# Reshaping a minibinder against TniQ

Our target was the TniQ protein from Pseudonocardia, or possibly one domain of it.

Target sequence: MLPETPGGLADVMAGMPEVWRRLLAAHVPDRLGRCTACRNSSGSGERWPCSLHHIASNAQHLHGLRLGQAVGGD

Starting binder: MSKSKLARLIRKLKALKRRYENRVRRLEAAGSSSSSSSSSGETRRIIKKLRRDIKFLQRIIRELEADADDDD

Predicted starting complex, target first:
């Protein structure tokens, strides 16, 4: 059974650094504090930090923890 | 090339999205047979979470596909 941790999608994405790097670079705030990449035709963009930025940040964090696990123990 | 690596990442994300969609279908099928326990509420919570993650995956895939298709 797949883990049901708070960052389930982020956990999978932690193994895909090229993905969360691109998301972090693309999902940045504009002058109004809204995500430049989350704009849609029906309204302004999502407030930054957006949901995808949160997921990418969690993936980056989990990636760092996995590298720490490879280095050593407690 | 970064383009072929991007295509591989898109394929992996699409496969993950399909796995999540299949899990939702299985959970919905199992839940329709009984609703008398608190496990039914937990199942609905899991389905909601998976559907949210499917939407995020779809958005990510669309962004990566746009990057792949917009070269000069």
């Amino acid at each position: 059974m797949l883990p049901e941790t708070p960052g389930g999608l982020a956990d999978v994405m932690a193994g895909m650094p090229e993905v969360w790097r691109r998301l972090l670079a693309a999902h940045v705030p504009d002058r109004l504090g809204r995500c430049t990449a989350c704009r849609n035709s029906s309204g302004s963009g999502e407030r930054w930090p957006c949901s995808l930025h949160h997921i990418a940040s969690n993936a980056q964090h989990l990636h760092g923890l996995r590298l720490g696990q490879a280095v050593g123990g407690d | 090339m970064s383009k072929s690596k991007l295509a591989r990442l898109i394929r992996k994300l699409k496969a993950l999205k399909r796995r999540y969609e299949n899990r939702v279908r299985r959970l919905e099928a199992a839940g329709s047979s009984s609703s008398s326990s608190s496990s039914s509420g937990e199942t609905r919570r899991i389905i909601k979470k998976l559907r949210r993650d499917i939407k995020f995956l779809q958005r990510i895939i669309r962004e990566l596909e746009a990057d792949a298709d917009d070269d000069d």

Every structure and binding effect here was computed rather than measured, and could be mistaken.

## 1. Positions 12, 13 and 20

We began in the binder's first helix, with lysine 12 to isoleucine, leucine 13 to isoleucine and tyrosine 20 to methionine. Leu13 rested against target Met16, which Lys12 grazed, while Tyr20 brushed target Gly8, Leu9 and Val12. The predicted consequence was far worse binding. No reliable placement of the binder emerged, so contacts could not tell us why.

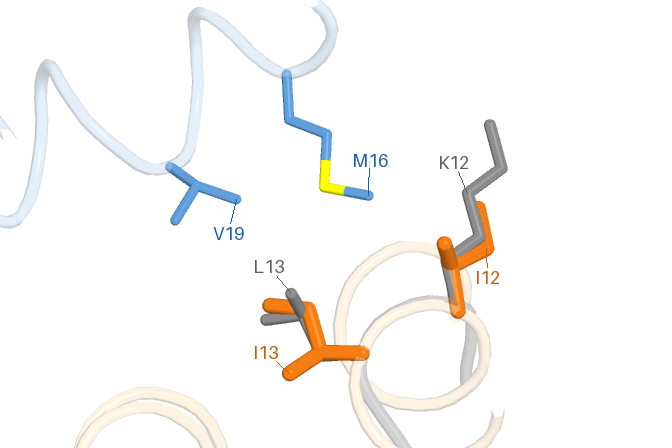
Lysine 12 and leucine 13 to isoleucine, overlaid on the parent's pose, with old side chains gray, new ones orange, and target Met16 and Val19 blue. These views use one predicted model apiece and draw its polar contacts as dashes; only those that persist from model to model count as bonds in the text.

## 2. Positions 13, 16 and 23

Next came leucine 13 to isoleucine, leucine 16 to glycine and arginine 23 to lysine. The leucines met target Met16 and Val12 respectively; Arg23 had no regular partner. The model suggested lower affinity than before. Ile13 reached target Met16 and Val19, but Gly16 and Lys23 held nothing. Glycine probably cost hydrophobic contact and helix stability.

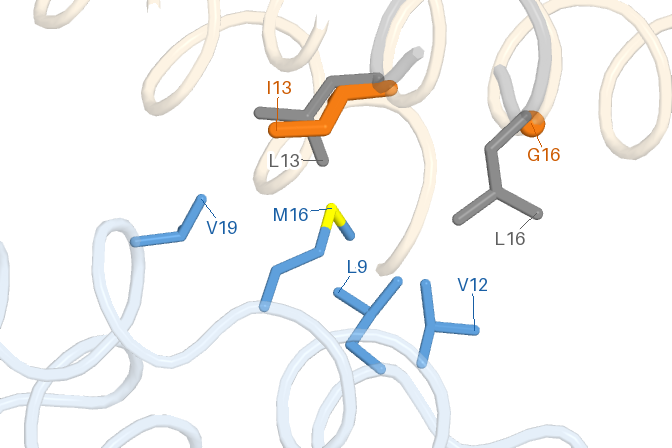
Leucine 13 to isoleucine and leucine 16 to glycine, beside target Val12, Met16 and Val19.

## 3. Positions 23, 56 and 64

This variant combined arginine 23 to glutamate with two second-helix substitutions, phenylalanine 56 to tryptophan and leucine 64 to arginine. Phe56 lay against target Ser51, Leu52 and Ile55, and Leu64 skimmed target Val19 and Arg22. Predicted affinity was greatly reduced, with no dependable complex to inspect. Tryptophan may have been too bulky, or Arg64 may have repelled target Arg22.

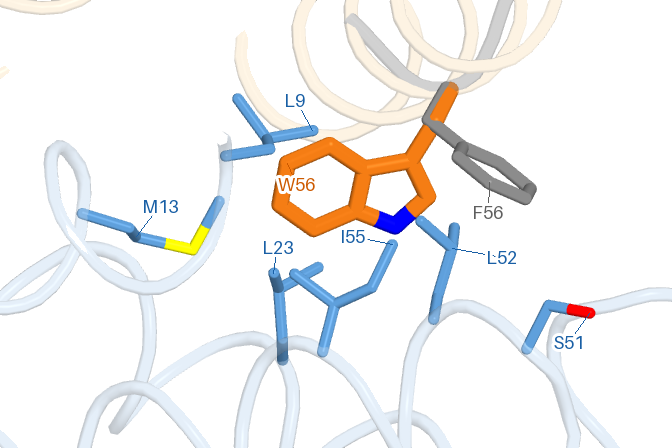
Phenylalanine 56 to tryptophan, overlaid on the parent's pose near target Ser51, Leu52 and Ile55.

## 4. Positions 48, 49 and 68

The second helix then received lysine 48 to arginine, lysine 49 to serine and alanine 68 to glutamate. Only Lys49 had reached the target, brushing its Thr5 and Pro6. Relative to the parent sequence, the modelled association hardly changed. None of the new residues engaged the target, suggesting peripheral positions. A tie left the parent in place.

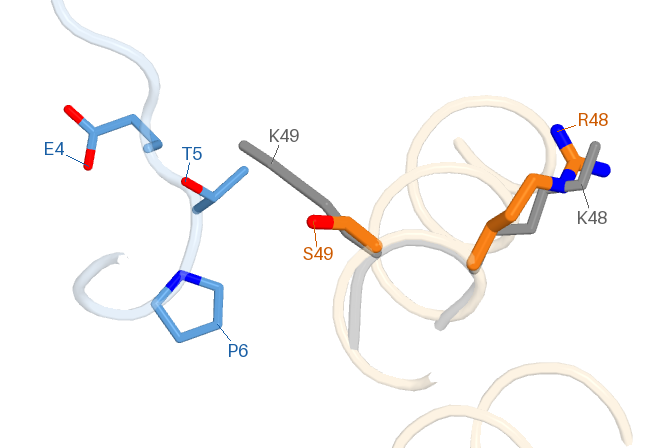
Lysine 48 to arginine and lysine 49 to serine, near target Glu4, Thr5 and Pro6.

## 5. Positions 5, 30 and 59

Here we had lysine 5 to threonine, alanine 30 to glutamate and arginine 59 to glutamine. Lys5 and Arg59 formed salt bridges with target Glu18 and Glu46 respectively; Ala30 had no partner. The upshot was that predicted binding roughly held. Both bridges vanished, although Gln59 still touched target Leu52, so neither charge pair seemed essential.

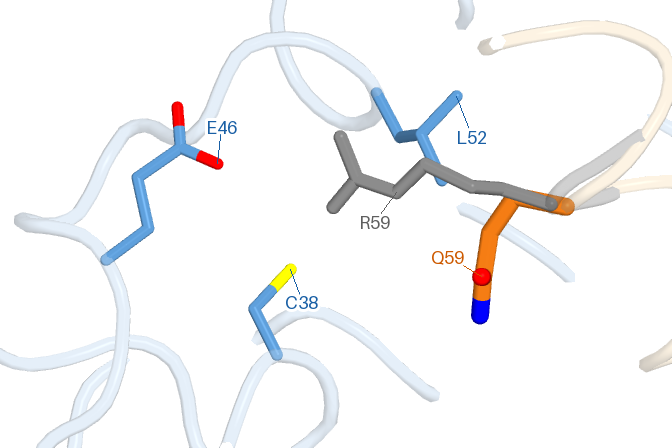
Arginine 59 to glutamine, with target Cys38, Glu46 and Leu52.

## 6. Positions 48, 49 and 56

Lysine 48 to alanine and lysine 49 to serine, both peripheral, accompanied phenylalanine 56 to asparagine, facing target Ser51, Leu52 and Ile55. The model left affinity about where it was. Asn56 retained target Leu52 and Ile55, and binder Leu13 picked up target Met13. Apparently this site did not require a large hydrophobic ring.

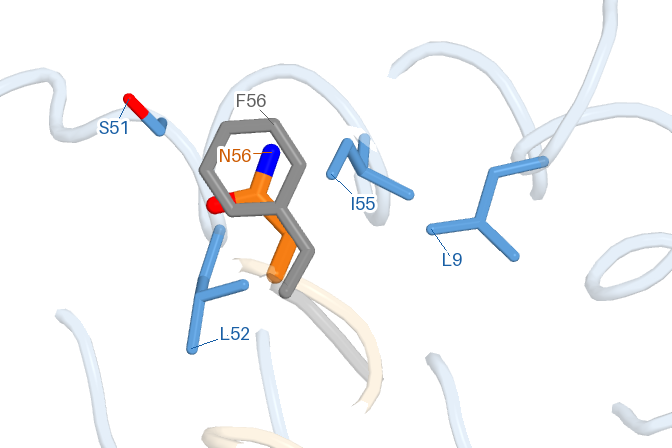
Phenylalanine 56 to asparagine, with target Ser51, Leu52 and Ile55.

## 7. Positions 9, 16 and 49

Then came leucine 9 to alanine, leucine 16 to phenylalanine and lysine 49 to glycine. The leucines had contacted target Val19 and Val12 respectively. Computed affinity was essentially unchanged. Ala9 touched target Glu18, Phe16 spanned target Val12 and Met16, and Gly49 had no partner. Elsewhere the second helix gained hydrophobic contacts while binder Lys5 lost its salt bridge, so gains and losses perhaps cancelled.

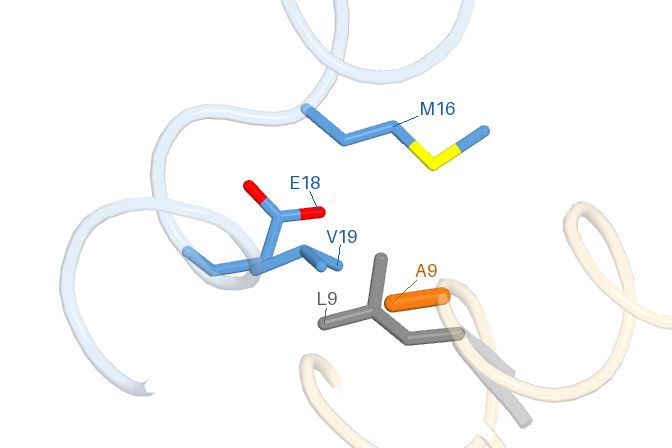
Leucine 9 to alanine, near target Met16, Glu18 and Val19.

## 8. Positions 12, 13 and 56

Still on the starting sequence, we had lysine 12 to arginine and leucine 13 to asparagine, both by target Met16, plus phenylalanine 56 to histidine, against target Ser51, Leu52 and Ile55. Together they strengthened the predicted association, and this became the parent sequence.

Arg12 and Asn13 both lay against target Met16. His56 kept the old ring's contacts and added a hydrogen bond to target Ser51, while binder Glu63 gained a salt bridge to target Arg22. A compact polar ring plausibly suited a patch mixing a hydroxyl with hydrocarbon, though no substitution was tested alone.

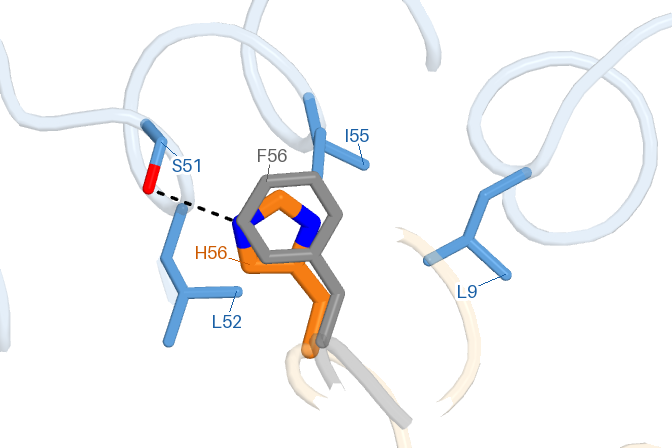
Phenylalanine 56 to histidine, with target Ser51, Leu52 and Ile55.

## 9. Positions 1, 9 and 67

This variant carried methionine 1 to glutamine, leucine 9 to phenylalanine and aspartate 67 to arginine. Met1 touched target Glu18, Leu9 met target Met16 and Val19, and Asp67 paired with target Arg22. The result was weaker predicted binding.

Gln1 let go, Phe9 added target Glu18, and Arg67 put positive charge beside target Arg22. Binder His56 lost its hydrogen bond and Glu63 its salt bridge. Repulsion was a likely contributor.

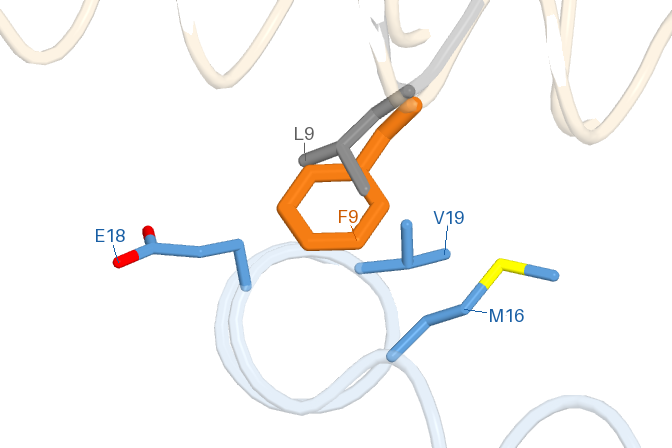
Leucine 9 to phenylalanine, near target Met16, Glu18 and Val19.

## 10. Positions 1, 20 and 23

Next were methionine 1 to arginine, tyrosine 20 to tryptophan and arginine 23 to glutamine. Met1 contacted target Glu18, Tyr20 skimmed target Gly8, Leu9 and Val12, and Arg23 grazed target Pro6. The model put affinity lower than before.

Trp20 settled against target Leu9 and Val12, but Arg1 and Gln23 were unengaged. The binder's bonds from His56 to target Ser51 and Glu63 to target Arg22 disappeared again, perhaps outweighing the local gain.

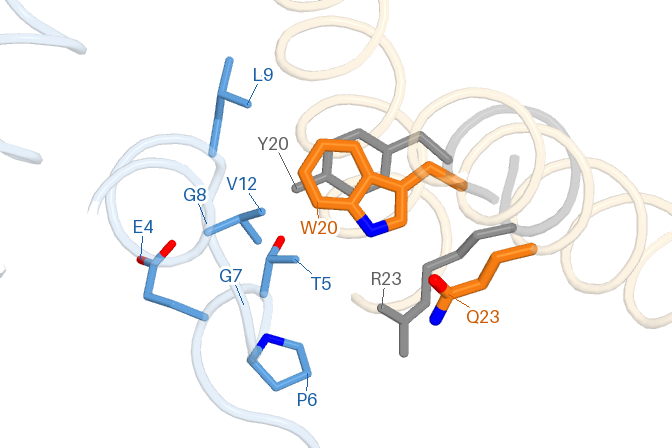
Tyrosine 20 to tryptophan and arginine 23 to glutamine, near target Pro6, Leu9 and Val12.

## 11. Positions 9, 32 and 71

Leucine 9 to alanine returned, with serine 32 to alanine and aspartate 71 to leucine. Only Leu9 had engaged the target, at its Met16 and Val19. Predicted affinity improved, and this variant became the parent sequence.

The contacts did not explain it. Ala9 only brushed target Glu18 and Val19, the other new residues had no partners, and binder Lys5 and Asn13 lost contacts. Alanine at 32 and leucine at 71 might have stabilized the helices.

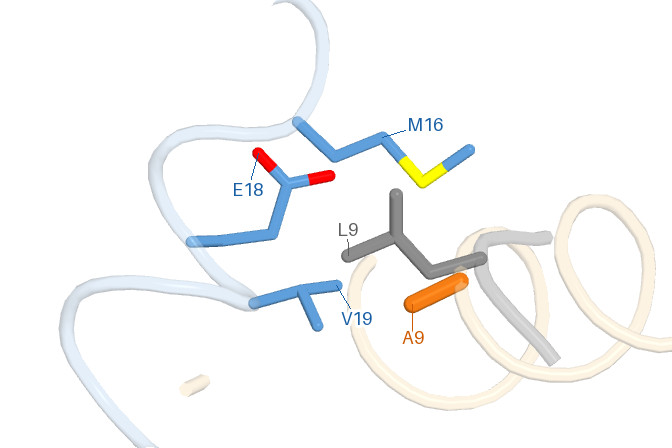
Leucine 9 to alanine, beside target Met16, Glu18 and Val19.

## 12. Positions 53, 57 and 63

The second helix took aspartate 53 to asparagine, leucine 57 to phenylalanine and glutamate 63 to aspartate. Asp53 and Leu57 leaned on target Leu9; Glu63 bridged to target Arg22 and hydrogen-bonded to target His27. Relative to the parent sequence, the modelled association weakened sharply.

The binder shifted, making new contacts near the target's N terminus, including Asn53 to the backbone of target Glu4. Phe57 kept target Leu9, but Asp63 lost both polar bonds. Despite its identical charge, aspartate was probably too short.

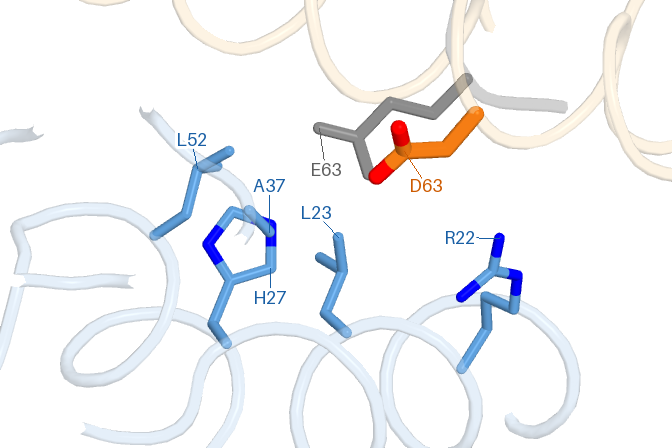
Glutamate 63 to aspartate, with target Arg22, Leu23 and His27.

## 13. Positions 20, 56 and 60

Here the substitutions were tyrosine 20 to isoleucine, histidine 56 to tryptophan and isoleucine 60 to tryptophan. In this parent, Tyr20 hydrogen-bonded to the backbone of target Gly7, His56 touched target Leu52 and Ile55, and Ile60 met target Leu23 and Leu52. The predicted consequence was much poorer binding. No trustworthy arrangement emerged, so crowding by two tryptophans around target Leu52 remained a guess.

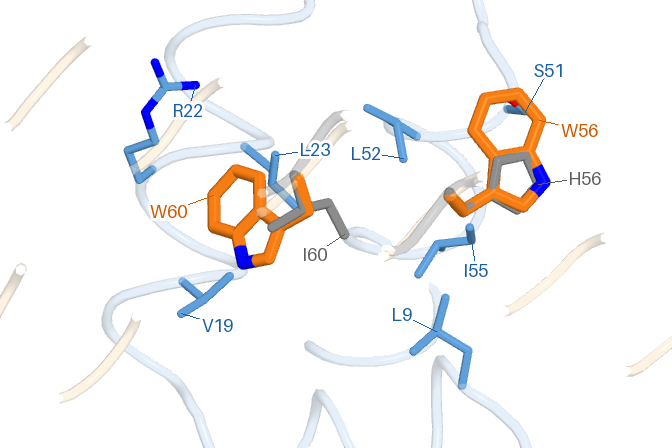
Histidine 56 and isoleucine 60 to tryptophan, overlaid on the parent's pose near target Leu23, Leu52 and Ile55.

## 14. Positions 20, 56 and 63

Then came tyrosine 20 to leucine, histidine 56 to glutamate and glutamate 63 to aspartate. Their target partners had been, in turn, Gly7, Leu52 with Ile55, and Arg22 with His27. The model suggested far lower affinity. Leu20 and Asp63 both disengaged, while Glu56 kept target Leu52 but sat near target Glu46. Lost polar bonds and charge repulsion probably combined.

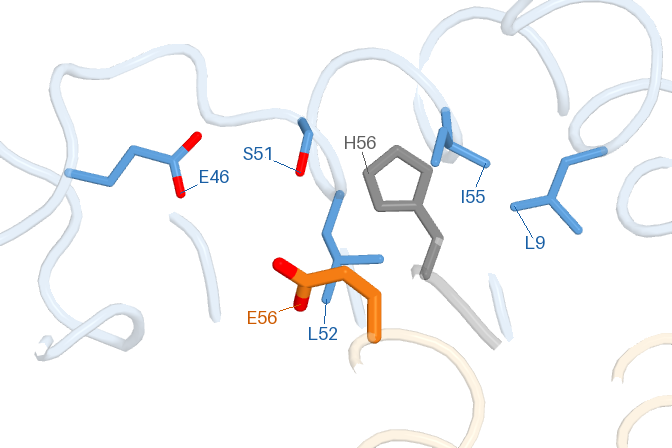
Histidine 56 to glutamate, with target Glu46, Leu52 and Ile55.

## 15. Positions 4, 46 and 56

This variant brought serine 4 to alanine, isoleucine 46 to glutamate and histidine 56 to asparagine. Only His56 had consistent partners, target Leu52 and Ile55. Expected affinity was about the same, and the parent sequence stayed. Asn56 preserved both contacts and the others made none, again suggesting that a modest, neutral side chain could serve here.

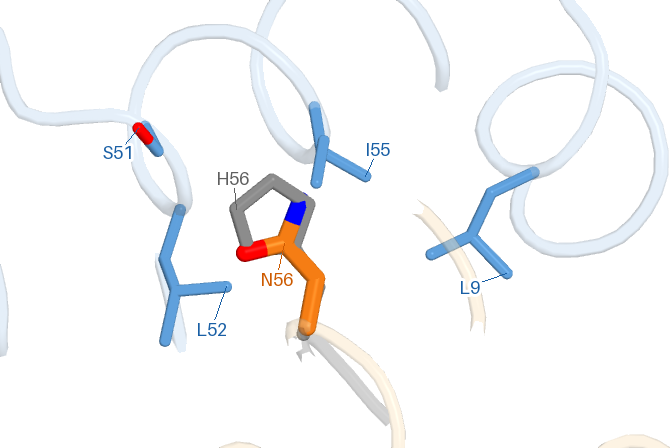
Histidine 56 to asparagine, with target Ser51, Leu52 and Ile55.

## 16. Positions 53, 56 and 63

We then had aspartate 53 to phenylalanine, histidine 56 to threonine and glutamate 63 to threonine. Their target partners had been Leu9, Leu52 with Ile55, and Arg22 with His27. Against the parent sequence, these greatly weakened the predicted association.

Phe53 covered target Gly8 and Leu9, and Thr56 exchanged target Leu52 for Leu9. Thr63 touched target Leu23 and still bonded to His27, but the salt bridge was gone, which may have contributed.

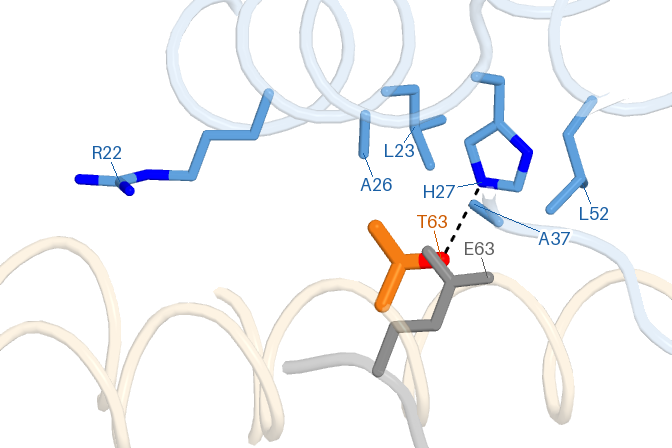
Glutamate 63 to threonine, with target Arg22, Leu23 and His27.

## What the predictions favored

The best design was variant 11, with a confidently modelled interface and far better predicted binding than the start. It carried Arg12, Asn13 and His56 from variant 8, plus Ala9, Ala32 and Leu71.

Final binder: MSKSKLARAIRRNKALKRRYENRVRRLEAAGASSSSSSSSGETRRIIKKLRRDIKHLQRIIRELEADADDLD

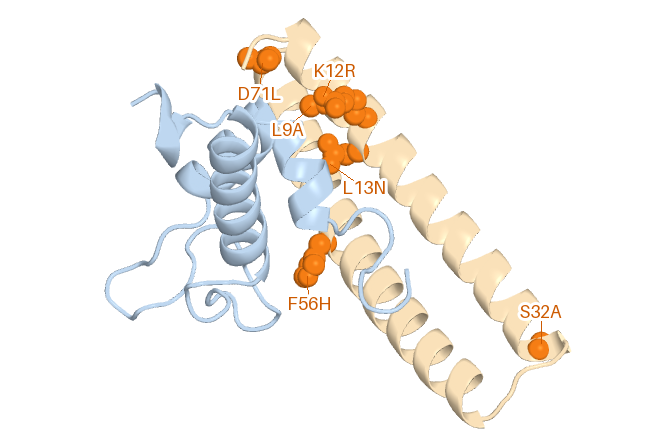
The final complex, with the target pale blue, the binder pale orange and side chains differing from the start as orange spheres.

So what did this target want? Substitutions always came in groups, so these lessons were inferences. The predictions favored a hydrophobic core, with binder Leu16 on target Val12, Leu57 on target Leu9, and Ile60 on target Leu23 and Leu52. At binder position 56 they favored histidine and accepted asparagine, while alanine sufficed at 9.

Around that core, they favored binder Arg12 against target Met16, Tyr20 with its hydroxyl available to the target's backbone, and acidic residues facing target Arg22: Asp67 and especially the long-reaching Glu63. Salt bridges to target Glu18 and Glu46 looked dispensable. The binder changes to avoid were glycine at 16, tryptophan at 56 or 60, negative charge at 56, a shorter side chain at 63 and positive charge beside target Arg22.